User: What is the target, and where does the antibody sit?

Advisor: It is a stress-response A/B barrel domain-containing protein from Microbacterium. The modelled site is mostly helical, bordered by loop and strand residues.

User: Here are the sequences, numbered sequentially along each chain.

Target: MVLFRVRDDVGAASIAAAVTTLHDLGRHVGVVSWAVERSLDERKGVIIAQDGTFADAEAFREWRSSDAHREAADQMARISDWWVADWEQPAT

Starting antibody Fv: VH: EVQLVQSGGGLVQPGRSLRLSCTASGFALSSYLISWVRQAPGKGLEWVGFIVPEVLGGTTEYAASVKGRFTISRDDSKSIAYLQMNSLKTEDTAVYYCTRTSPLSEYWGQGTLVTVSS VL: DVVMTQSPLSLPVTPGEPASISCRSSQSQLSSNGSDFVDWYLQKPGQSPQLLIYLLNNRASGVPDRFSGSGSGTDFTLKISRVEAEDVGVYYCMQETPDGQITFGPGTKVDIK

Co-folded model of the target and the binder:
């Protein structure tokens, strides 16, 4: 899970382009679920939440090392700061 | 395949209204910002406005030249974006493009000619 | 309102030679990140525009590495390291301001001598 705090000087089209990039990043093989949402709580500014679930740890590592991830990270670094929370879910 | 197919252009008199349609296929329209850009004959590109995805509140922005006269909307269930053009002026004569803006993939409609003339 | 200008407005080129197009915004953003919201488009003859460069200096998908963008403040540059015949067309810069306004430059027509 990642929370992106978008800088106050970023226009709506640039925010939407970033949201689209984050959505497209979820089309990677091994992604089980993917959500990109705007936070309802705006006391800290515009916050975009990206939450993804992967089939296994190898799928996550492949995703994180991909060129698409690097390009998305570079784009998001231009417009935001972020916090990452990653965890493993219990086996069934 | 991803496509944006436009319709609704034509010849209209000044002061009249026209609605352009932009029909999407091959992707979920709801995830994308849709922009309208126009190009007068023999001239450069001019931004008209955009509508953001619903996840960002579905809000719109317009160029000063069209604000108050033009309205952008979307019907994501039908995969259609609209440009409603009211109080048309001769300077609105142009080819109108809809576009899906994405840094990784950008698609443009084929363009729709709107001619505003008496 | 932001006004974007381009120089030159017409650029005759010889294939194999470098080319450079300048773009200037009438309104500086207060932070260096504001200048990052510059894109470059190419409209080839008879075609819809296509994105070349986004966020100042990132090449769009499928764009050859002979295209590069740079700049800061109000001054931006698109460079083509070796012009090819397929590069003819009109090049537009574009900027988004923090209030969500988008402005295209007037275009630079690149043509073979």
């Amino acid at each position: 899970m990642v929370l992106f705090r978008v800088r106050d000087d970023v226009g709506a089209a640039s925010i939407a382009a970033a949201v689209t990039t984050l959505h497209d990043l979820g089309r990677h093989v091994g992604v089980v679920s993917w959500a990109v949402e705007r936070s309802l709580d705006e006391r800290k500014g515009v916050i975009i939440a990206q939450d993804g679930t992967f089939a296994d740890a190898e799928a996550f590592r492949e995703w994180r090392s991909s060129d698409a991830h690097r390009e998305a990270a570079d784009q998001m670094a231009r417009i935001s700061d972020w916090w990452v929370a990653d965890w493993e879910q219990p086996a069934t | 395949e991803v496509q944006l197919v436009q319709s609704g252009g034509g010849l209209v008199q000044p002061g009249r209204s026209l609605r352009l349609s932009c029909t999407a296929s091959g992707f979920a329209l709801s995830s994308y910002l849709i922009s309208w850009v126009r190009q007068a004959p023999g001239k450069g590109l001019e931004w008209v406005g955009f509508i953001v995805p619903e996840v960002l509140g579905g809000t719109t922005e317009y160029a000063a030249s069209v604000k108050g006269r033009f309205t952008i909307s979307r019907d994501d269930s039908k995969s259609i974006a609209y440009l409603q053009m009211n109080s048309l002026k001769t300077e609105d004569t142009a080819v109108y493009y809809c576009t899906r803006t994405s840094p990784l993939s950008e698609y443009w409609g084929q363009g729709t000619l709107v001619t505003v003339s008496s | 309102d932001v006004v974007m200008t381009q120089s030159p407005l017409s650029l005759p080129v010889t294939p194999g030679e470098p080319a450079s197009i300048s773009c200037r915004s009438s309104q500086s953003q207060l932070s260096s990140n504001g200048s990052d919201f510059v894109d470059w488009y190419l409209q080839k003859p008879g075609q819809s525009p296509q994105l070349l460069i986004y966020l100042l200096n990132n090449r769009a998908s499928g764009v050859p590495d002979r295209f590069s963008g740079s700049g800061s403040g109000t001054d931006f540059t698109l460079k083509i390291s070796r012009v090819e015949a397929e590069d003819v067309g009109v090049y537009y810069c574009m900027q988004e301001t923090p209030d969500g306004q988008i402005t295209f430059g007037p275009g630079t027509k690149v043509d073979i001598k």

Advisor: All structures and effects on binding here come from computation, not measurement.

User: Round one changes heavy-chain P to E at position 53 and P to F at 103. What happens?

Advisor: P53 grazes target A16, and P103 rests against target A17. The pair is predicted to improve binding and becomes the baseline. E53 packs against target A16 and hydrogen-bonds to T20, while F103 covers target S14, A17, A18 and Q75. Broader coverage probably helps, though neither change is isolated.

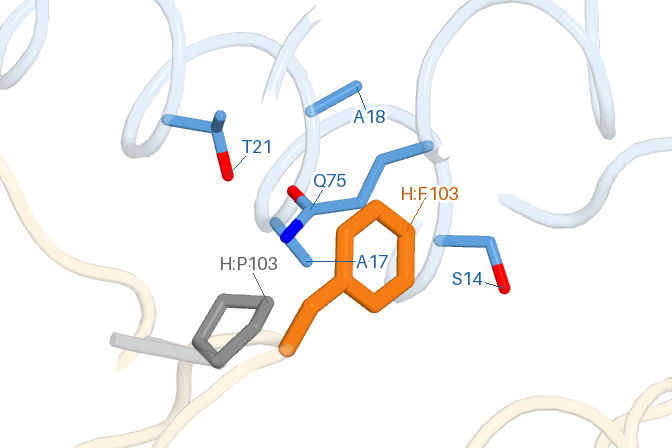
Heavy-chain P to F at position 103, old side chain gray and new orange, with target S14, A17, A18 and Q75 in blue. Each close-up shows one of several predicted models, with close polar atoms joined by dashes; some don't hold up in repeat predictions, and the text doesn't count them.

User: And heavy-chain S to Q at position 102?

Advisor: S102 brushes target A17 and T20. This is predicted to impair binding greatly. Q102 meets target T20 and hydrogen-bonds to D24, but heavy-chain F103 loses target A18, and light-chain S31 its bond to target D9. The longer side chain may displace the antibody.

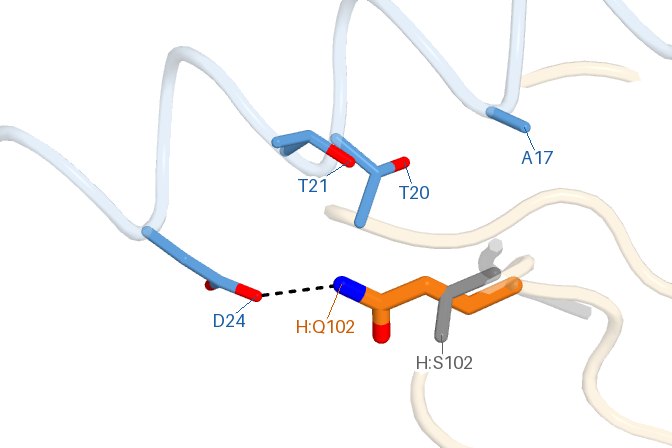
Heavy-chain S to Q at position 102, near target T20 and D24.

User: Heavy-chain L to V at position 33, with light-chain S to T at 31?

Advisor: L33 lies against target A13 and A16; S31 hydrogen-bonds to target D9. Binding is predicted to be severely impaired. No reliable placement emerges, so contacts cannot explain why.

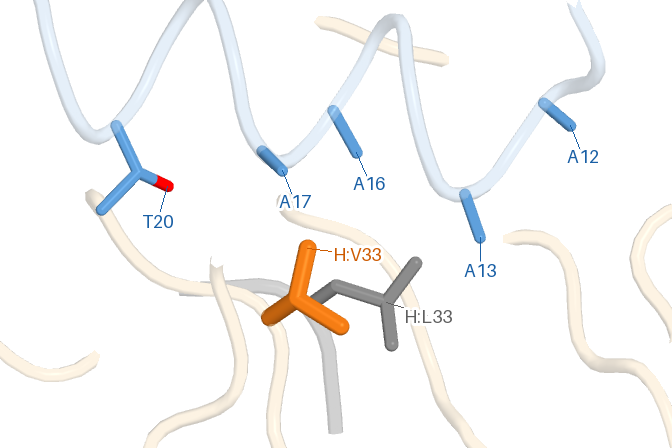
Heavy-chain L to V at position 33, near target A13 and A16.

User: What about heavy-chain L to P at position 33 and L to Y at 56?

Advisor: L33 covers target A13 and A16, and L56 nestles among target I15, A16, V19 and R38. The pair is predicted to impair binding sharply, leaving the complex's geometry uncertain. Proline might distort the backbone, or tyrosine overcrowd the patch.

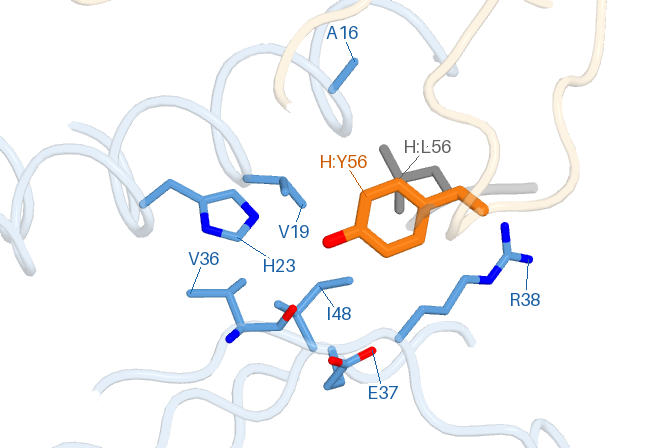
Heavy-chain L to Y at position 56, overlaid on the earlier pose near target A16, V19 and R38.

User: Heavy-chain V to F at position 55 and L to M at 104, plus light-chain Y to F at 54?

Advisor: V55 contacts target E37, L104 skims target E71 and Q75, and Y54 meets target Q75. Together these are predicted to impair binding. M104 and F54 keep those contacts, but F55 moves to target V19, and heavy-chain E53 loses target A16 and T20. The larger ring may disturb that loop.

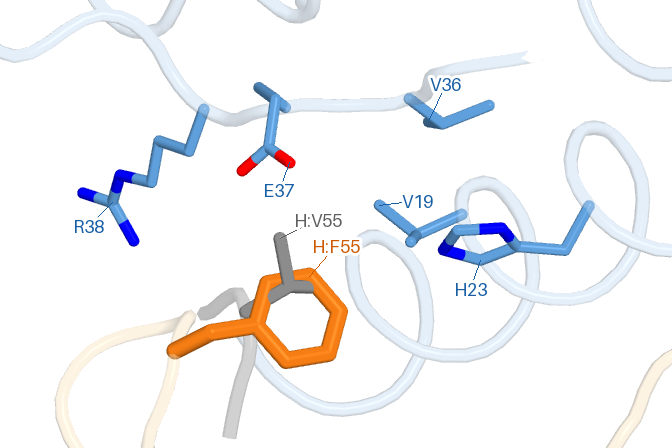
Heavy-chain V to F at position 55, near target V19 and E37.

User: Light-chain G to S at position 100?

Advisor: G100 only grazes target A12. Serine is predicted to improve binding and joins the baseline. It hydrogen-bonds to the backbone of target A12, the likely source of the gain: even a nonpolar residue offers polar backbone atoms.

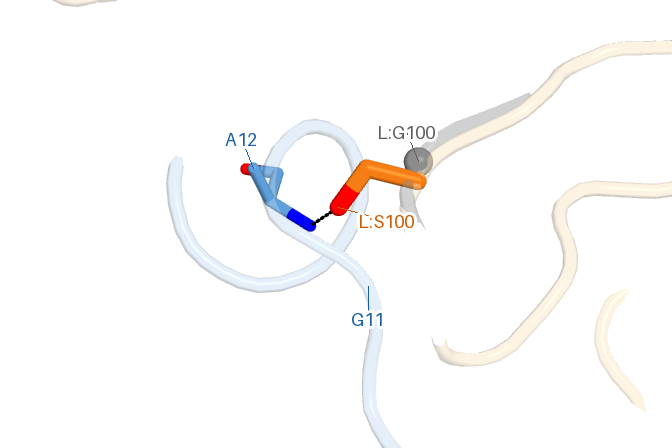
Light-chain G to S at position 100, near target G11 and A12.

User: Heavy-chain E to P at position 53 and F to N at 103?

Advisor: E53 engages target A16 and T20; F103 spans target S14, A17, A18 and Q75. Predicted binding is essentially unchanged, so the baseline stays. P53 gives up the bond to target T20, while N103 keeps target A17 and hydrogen-bonds to Q75, perhaps offsetting the losses.

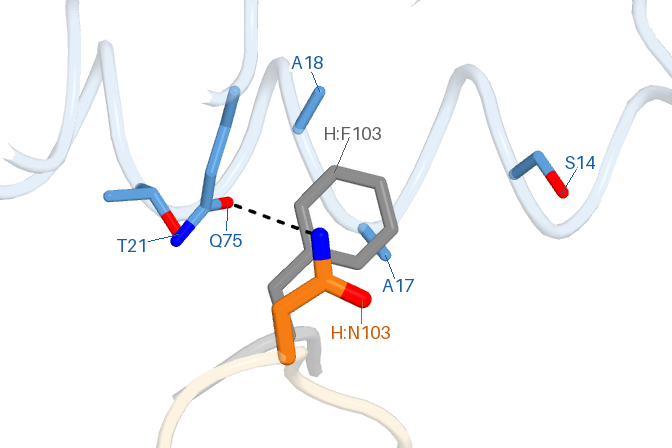
Heavy-chain F to N at position 103, near target A17 and Q75.

User: Heavy-chain F to L at position 50 and E to W at 53, with light-chain S to R at 32?

Advisor: F50 covers target A12 and A13, E53 bonds to target T20, and S32 brushes target R7 and D9. This round is predicted to impair binding greatly. L50 hardly reaches target A13, W53 lies against target A16 and V19 without the hydrogen bond, and R32 has no stable partner. Poorer fit along the helix is plausible.

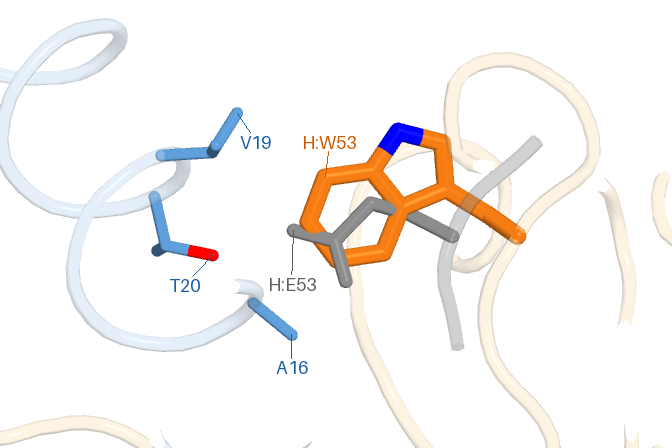
Heavy-chain E to W at position 53, near target A16, V19 and T20.

User: Heavy-chain G to A at position 57, with light-chain S to Y at 31 and S to E at 35?

Advisor: G57 has no lasting contact, S31 skims target D9, and S35 hydrogen-bonds to the backbone of target R78. The prediction is impaired binding. A57 stays unengaged, Y31 leans on target D9, and E35 scarcely reaches target R78. Opposite charge apparently fails to replace the backbone bond.

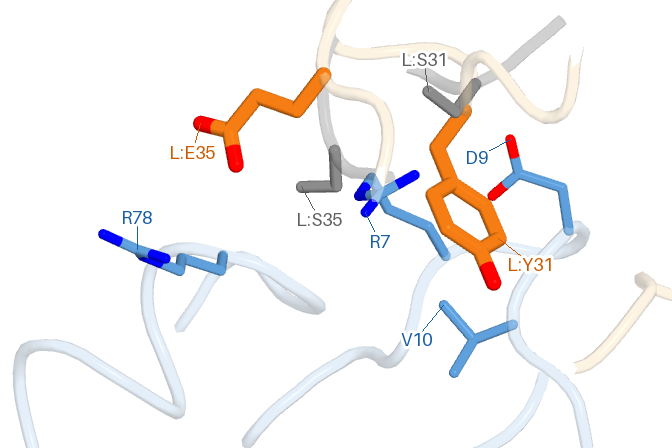
Light-chain S to Y at position 31 and S to E at 35, near target D9 and R78.

User: Heavy-chain L to F at position 33, S to I at 102 and F to M at 103?

Advisor: L33 touches target A13 and A16, S102 grazes target A17 and T20, and F103 covers target S14, A17, A18 and Q75. These are predicted to impair binding severely. F33 keeps its partners, I102 disengages, and M103 shifts to target A13 and S14. Added bulk may rearrange the loop.

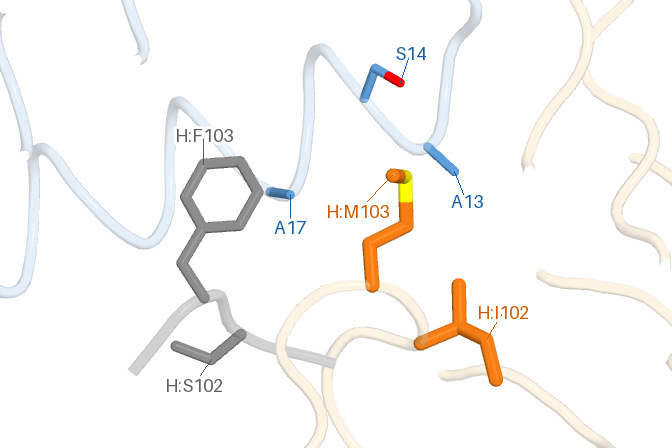
Heavy-chain F to M at position 103 and S to I at 102, near target A13, S14 and A17, with the old binder overlaid on the new pose.

User: Heavy-chain F to H at position 103 and light-chain L to S at 55?

Advisor: F103 covers that same patch; L55 packs against target R78 and bonds to it through the backbone. Binding is predicted to be impaired. H103 keeps target A17 and hydrogen-bonds to Q75, while S55 retains packing but loses the bond. Asparagine at 103 makes similar contacts in a neutral round, so the ring change may not be responsible.

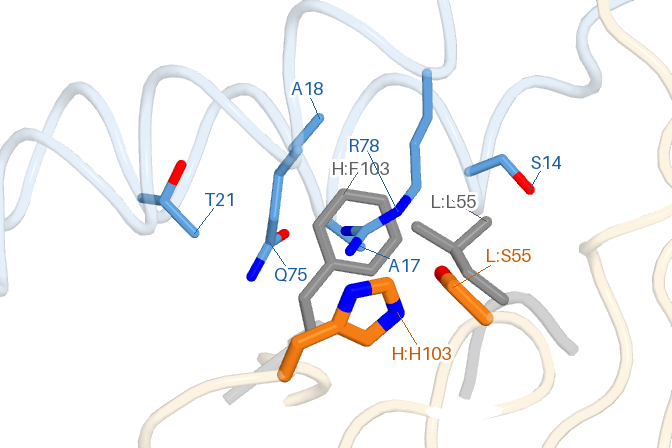
Heavy-chain F to H at position 103 and light-chain L to S at 55, near target A17, Q75 and R78.

User: Light-chain S to Y at position 31, D to N at 36 and E to T at 96?

Advisor: S31 brushes target D9, and D36 target R78. E96 hydrogen-bonds to the backbone of target A12, A13 and S14, and to the S14 side chain. The combination is predicted to impair binding drastically, with no trustworthy arrangement. Glutamate suits the exposed amides at a helix's start, so losing it is a likely cause.

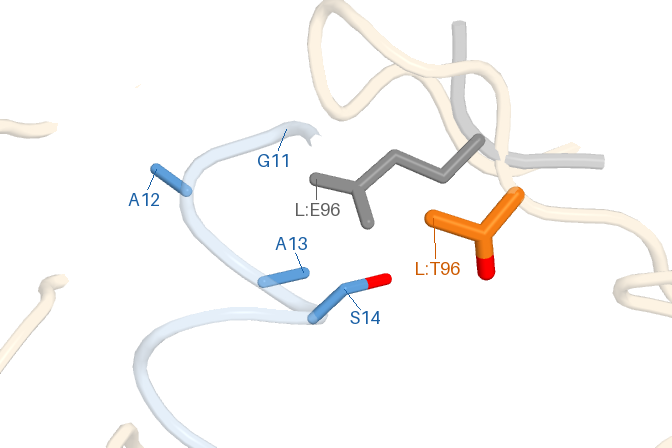
Light-chain E to T at position 96, near target A12, A13 and S14.

User: Heavy-chain A to I at position 28 and T to Y at 101, with light-chain N to S at 58?

Advisor: A28 and T101 lack stable contacts; N58 skims target R78. The set is predicted to improve binding and is carried forward. I28 grazes target R27, Y101 rests on target A17, and S58 hydrogen-bonds to target R78. Both new packing and the bond may contribute.

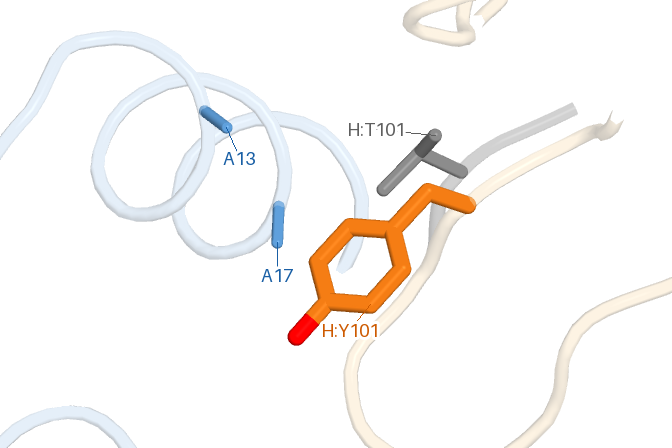
Heavy-chain T to Y at position 101, near target A13 and A17.

User: Heavy-chain L to R at position 56 and light-chain P to Q at 98?

Advisor: L56 contacts target I15, A16, V19 and R38; P98 meets target D9. Predicted binding is greatly impaired. Q98 keeps its partner, but R56 retains only target R38. Trading hydrophobic packing for neighboring positive charges probably hurts.

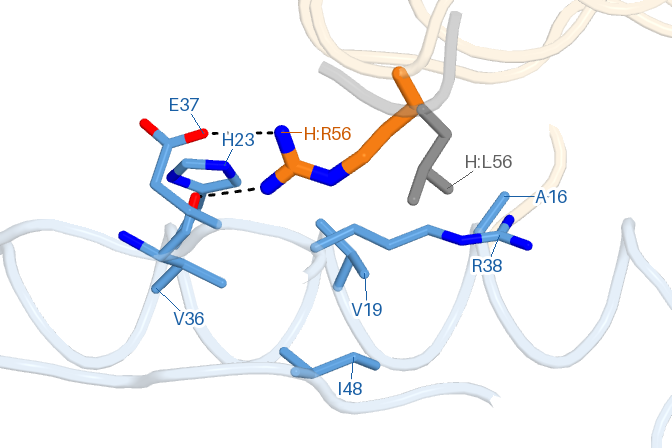
Heavy-chain L to R at position 56, near target A16, V19 and R38.

User: Light-chain S to N at position 31?

Advisor: In this baseline, S31 hydrogen-bonds to target D9. Binding is predicted to hold steady, and serine stays. N31 packs against target D9 instead, suggesting the bond is dispensable.

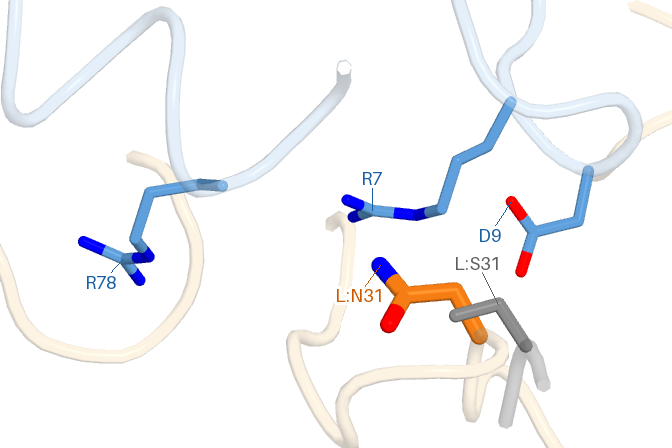
Light-chain S to N at position 31, near target R7 and D9.

User: Heavy-chain F to W at position 50 and V to G at 52, with light-chain S to N at 100?

Advisor: F50 covers target A12 and A13, V52 touches target A16, and S100 bonds to the target A12 backbone. These are predicted to impair binding sharply. N100 preserves the bond, but W50 loses target A13 and G52 loses contact, implicating poorer packing on the alanines.

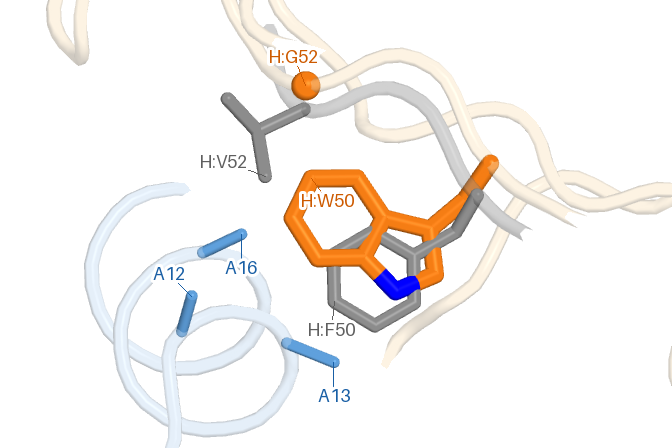
Heavy-chain F to W at position 50 and V to G at 52, near target A12, A13 and A16.

User: Heavy-chain S to E at position 31 and S to A at 102, with light-chain P to S at 98?

Advisor: Heavy-chain S31 bonds through its backbone to target T20, S102 brushes target A17 and T20, and P98 meets target D9. This is predicted to improve binding and becomes the baseline. Those contacts persist, and E31 adds packing against target H23 and a salt bridge to R27. That attraction may outweigh repulsion from nearby target D24, though the other changes could contribute.

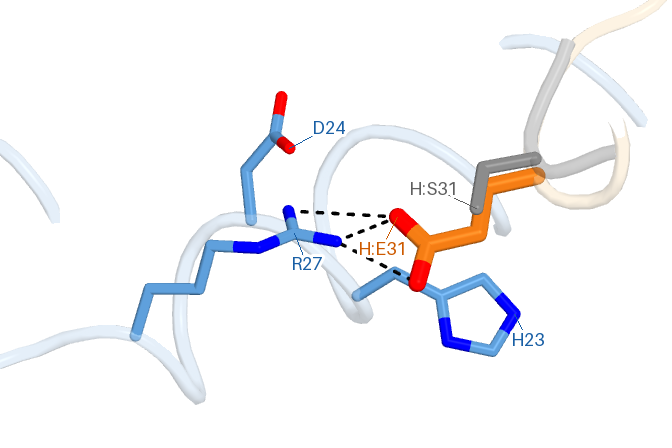
Heavy-chain S to E at position 31, near target H23, D24 and R27.

User: Light-chain S to N at position 31 and V to I at 38?

Advisor: S31 now hydrogen-bonds to target R7; V38 has no stable partner. Predicted binding is about the same, so the baseline stands. N31 only skims target R7 and D9, and I38 remains unengaged, again suggesting that serine's bond matters little.

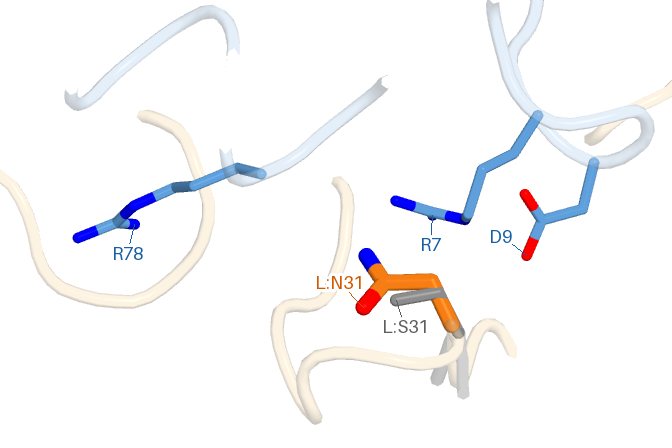
Light-chain S to N at position 31, near target R7, D9 and R78.

User: Which design comes out best, and what does this target want?

Advisor: The round seventeen design, which includes the changes from rounds one, six and thirteen. It is predicted to bind far better than the start, with a confidently modelled interface.

Final design: VH: EVQLVQSGGGLVQPGRSLRLSCTASGFILSEYLISWVRQAPGKGLEWVGFIVEEVLGGTTEYAASVKGRFTISRDDSKSIAYLQMNSLKTEDTAVYYCTRYAFLSEYWGQGTLVTVSS VL: DVVMTQSPLSLPVTPGEPASISCRSSQSQLSSNGSDFVDWYLQKPGQSPQLLIYLLNSRASGVPDRFSGSGSGTDFTLKISRVEAEDVGVYYCMQETSDSQITFGPGTKVDIK

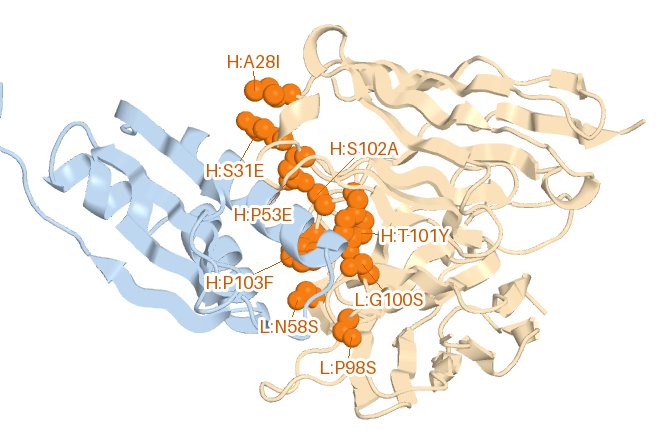
The final complex, target pale blue and antibody pale orange, with side chains that differ from the start as orange spheres.

The predictions favor nonpolar and aromatic cover over the target's alanine-rich helix, from heavy-chain L33, F50, V52, L56, Y101 and F103. They favor polar partners at that helix's start, light-chain E96 and S100, and an acidic heavy-chain E31 near target R27. Light-chain S35, L55, N57 and S58 supply hydrogen bonds around target R78.

They favor keeping heavy-chain 102 small, while light-chain 31 tolerates asparagine. Though the evidence comes from combined changes, they argue against replacing heavy-chain L33 or F50, putting charge or a large ring at heavy-chain 56, or giving up the backbone bonds made by light-chain E96.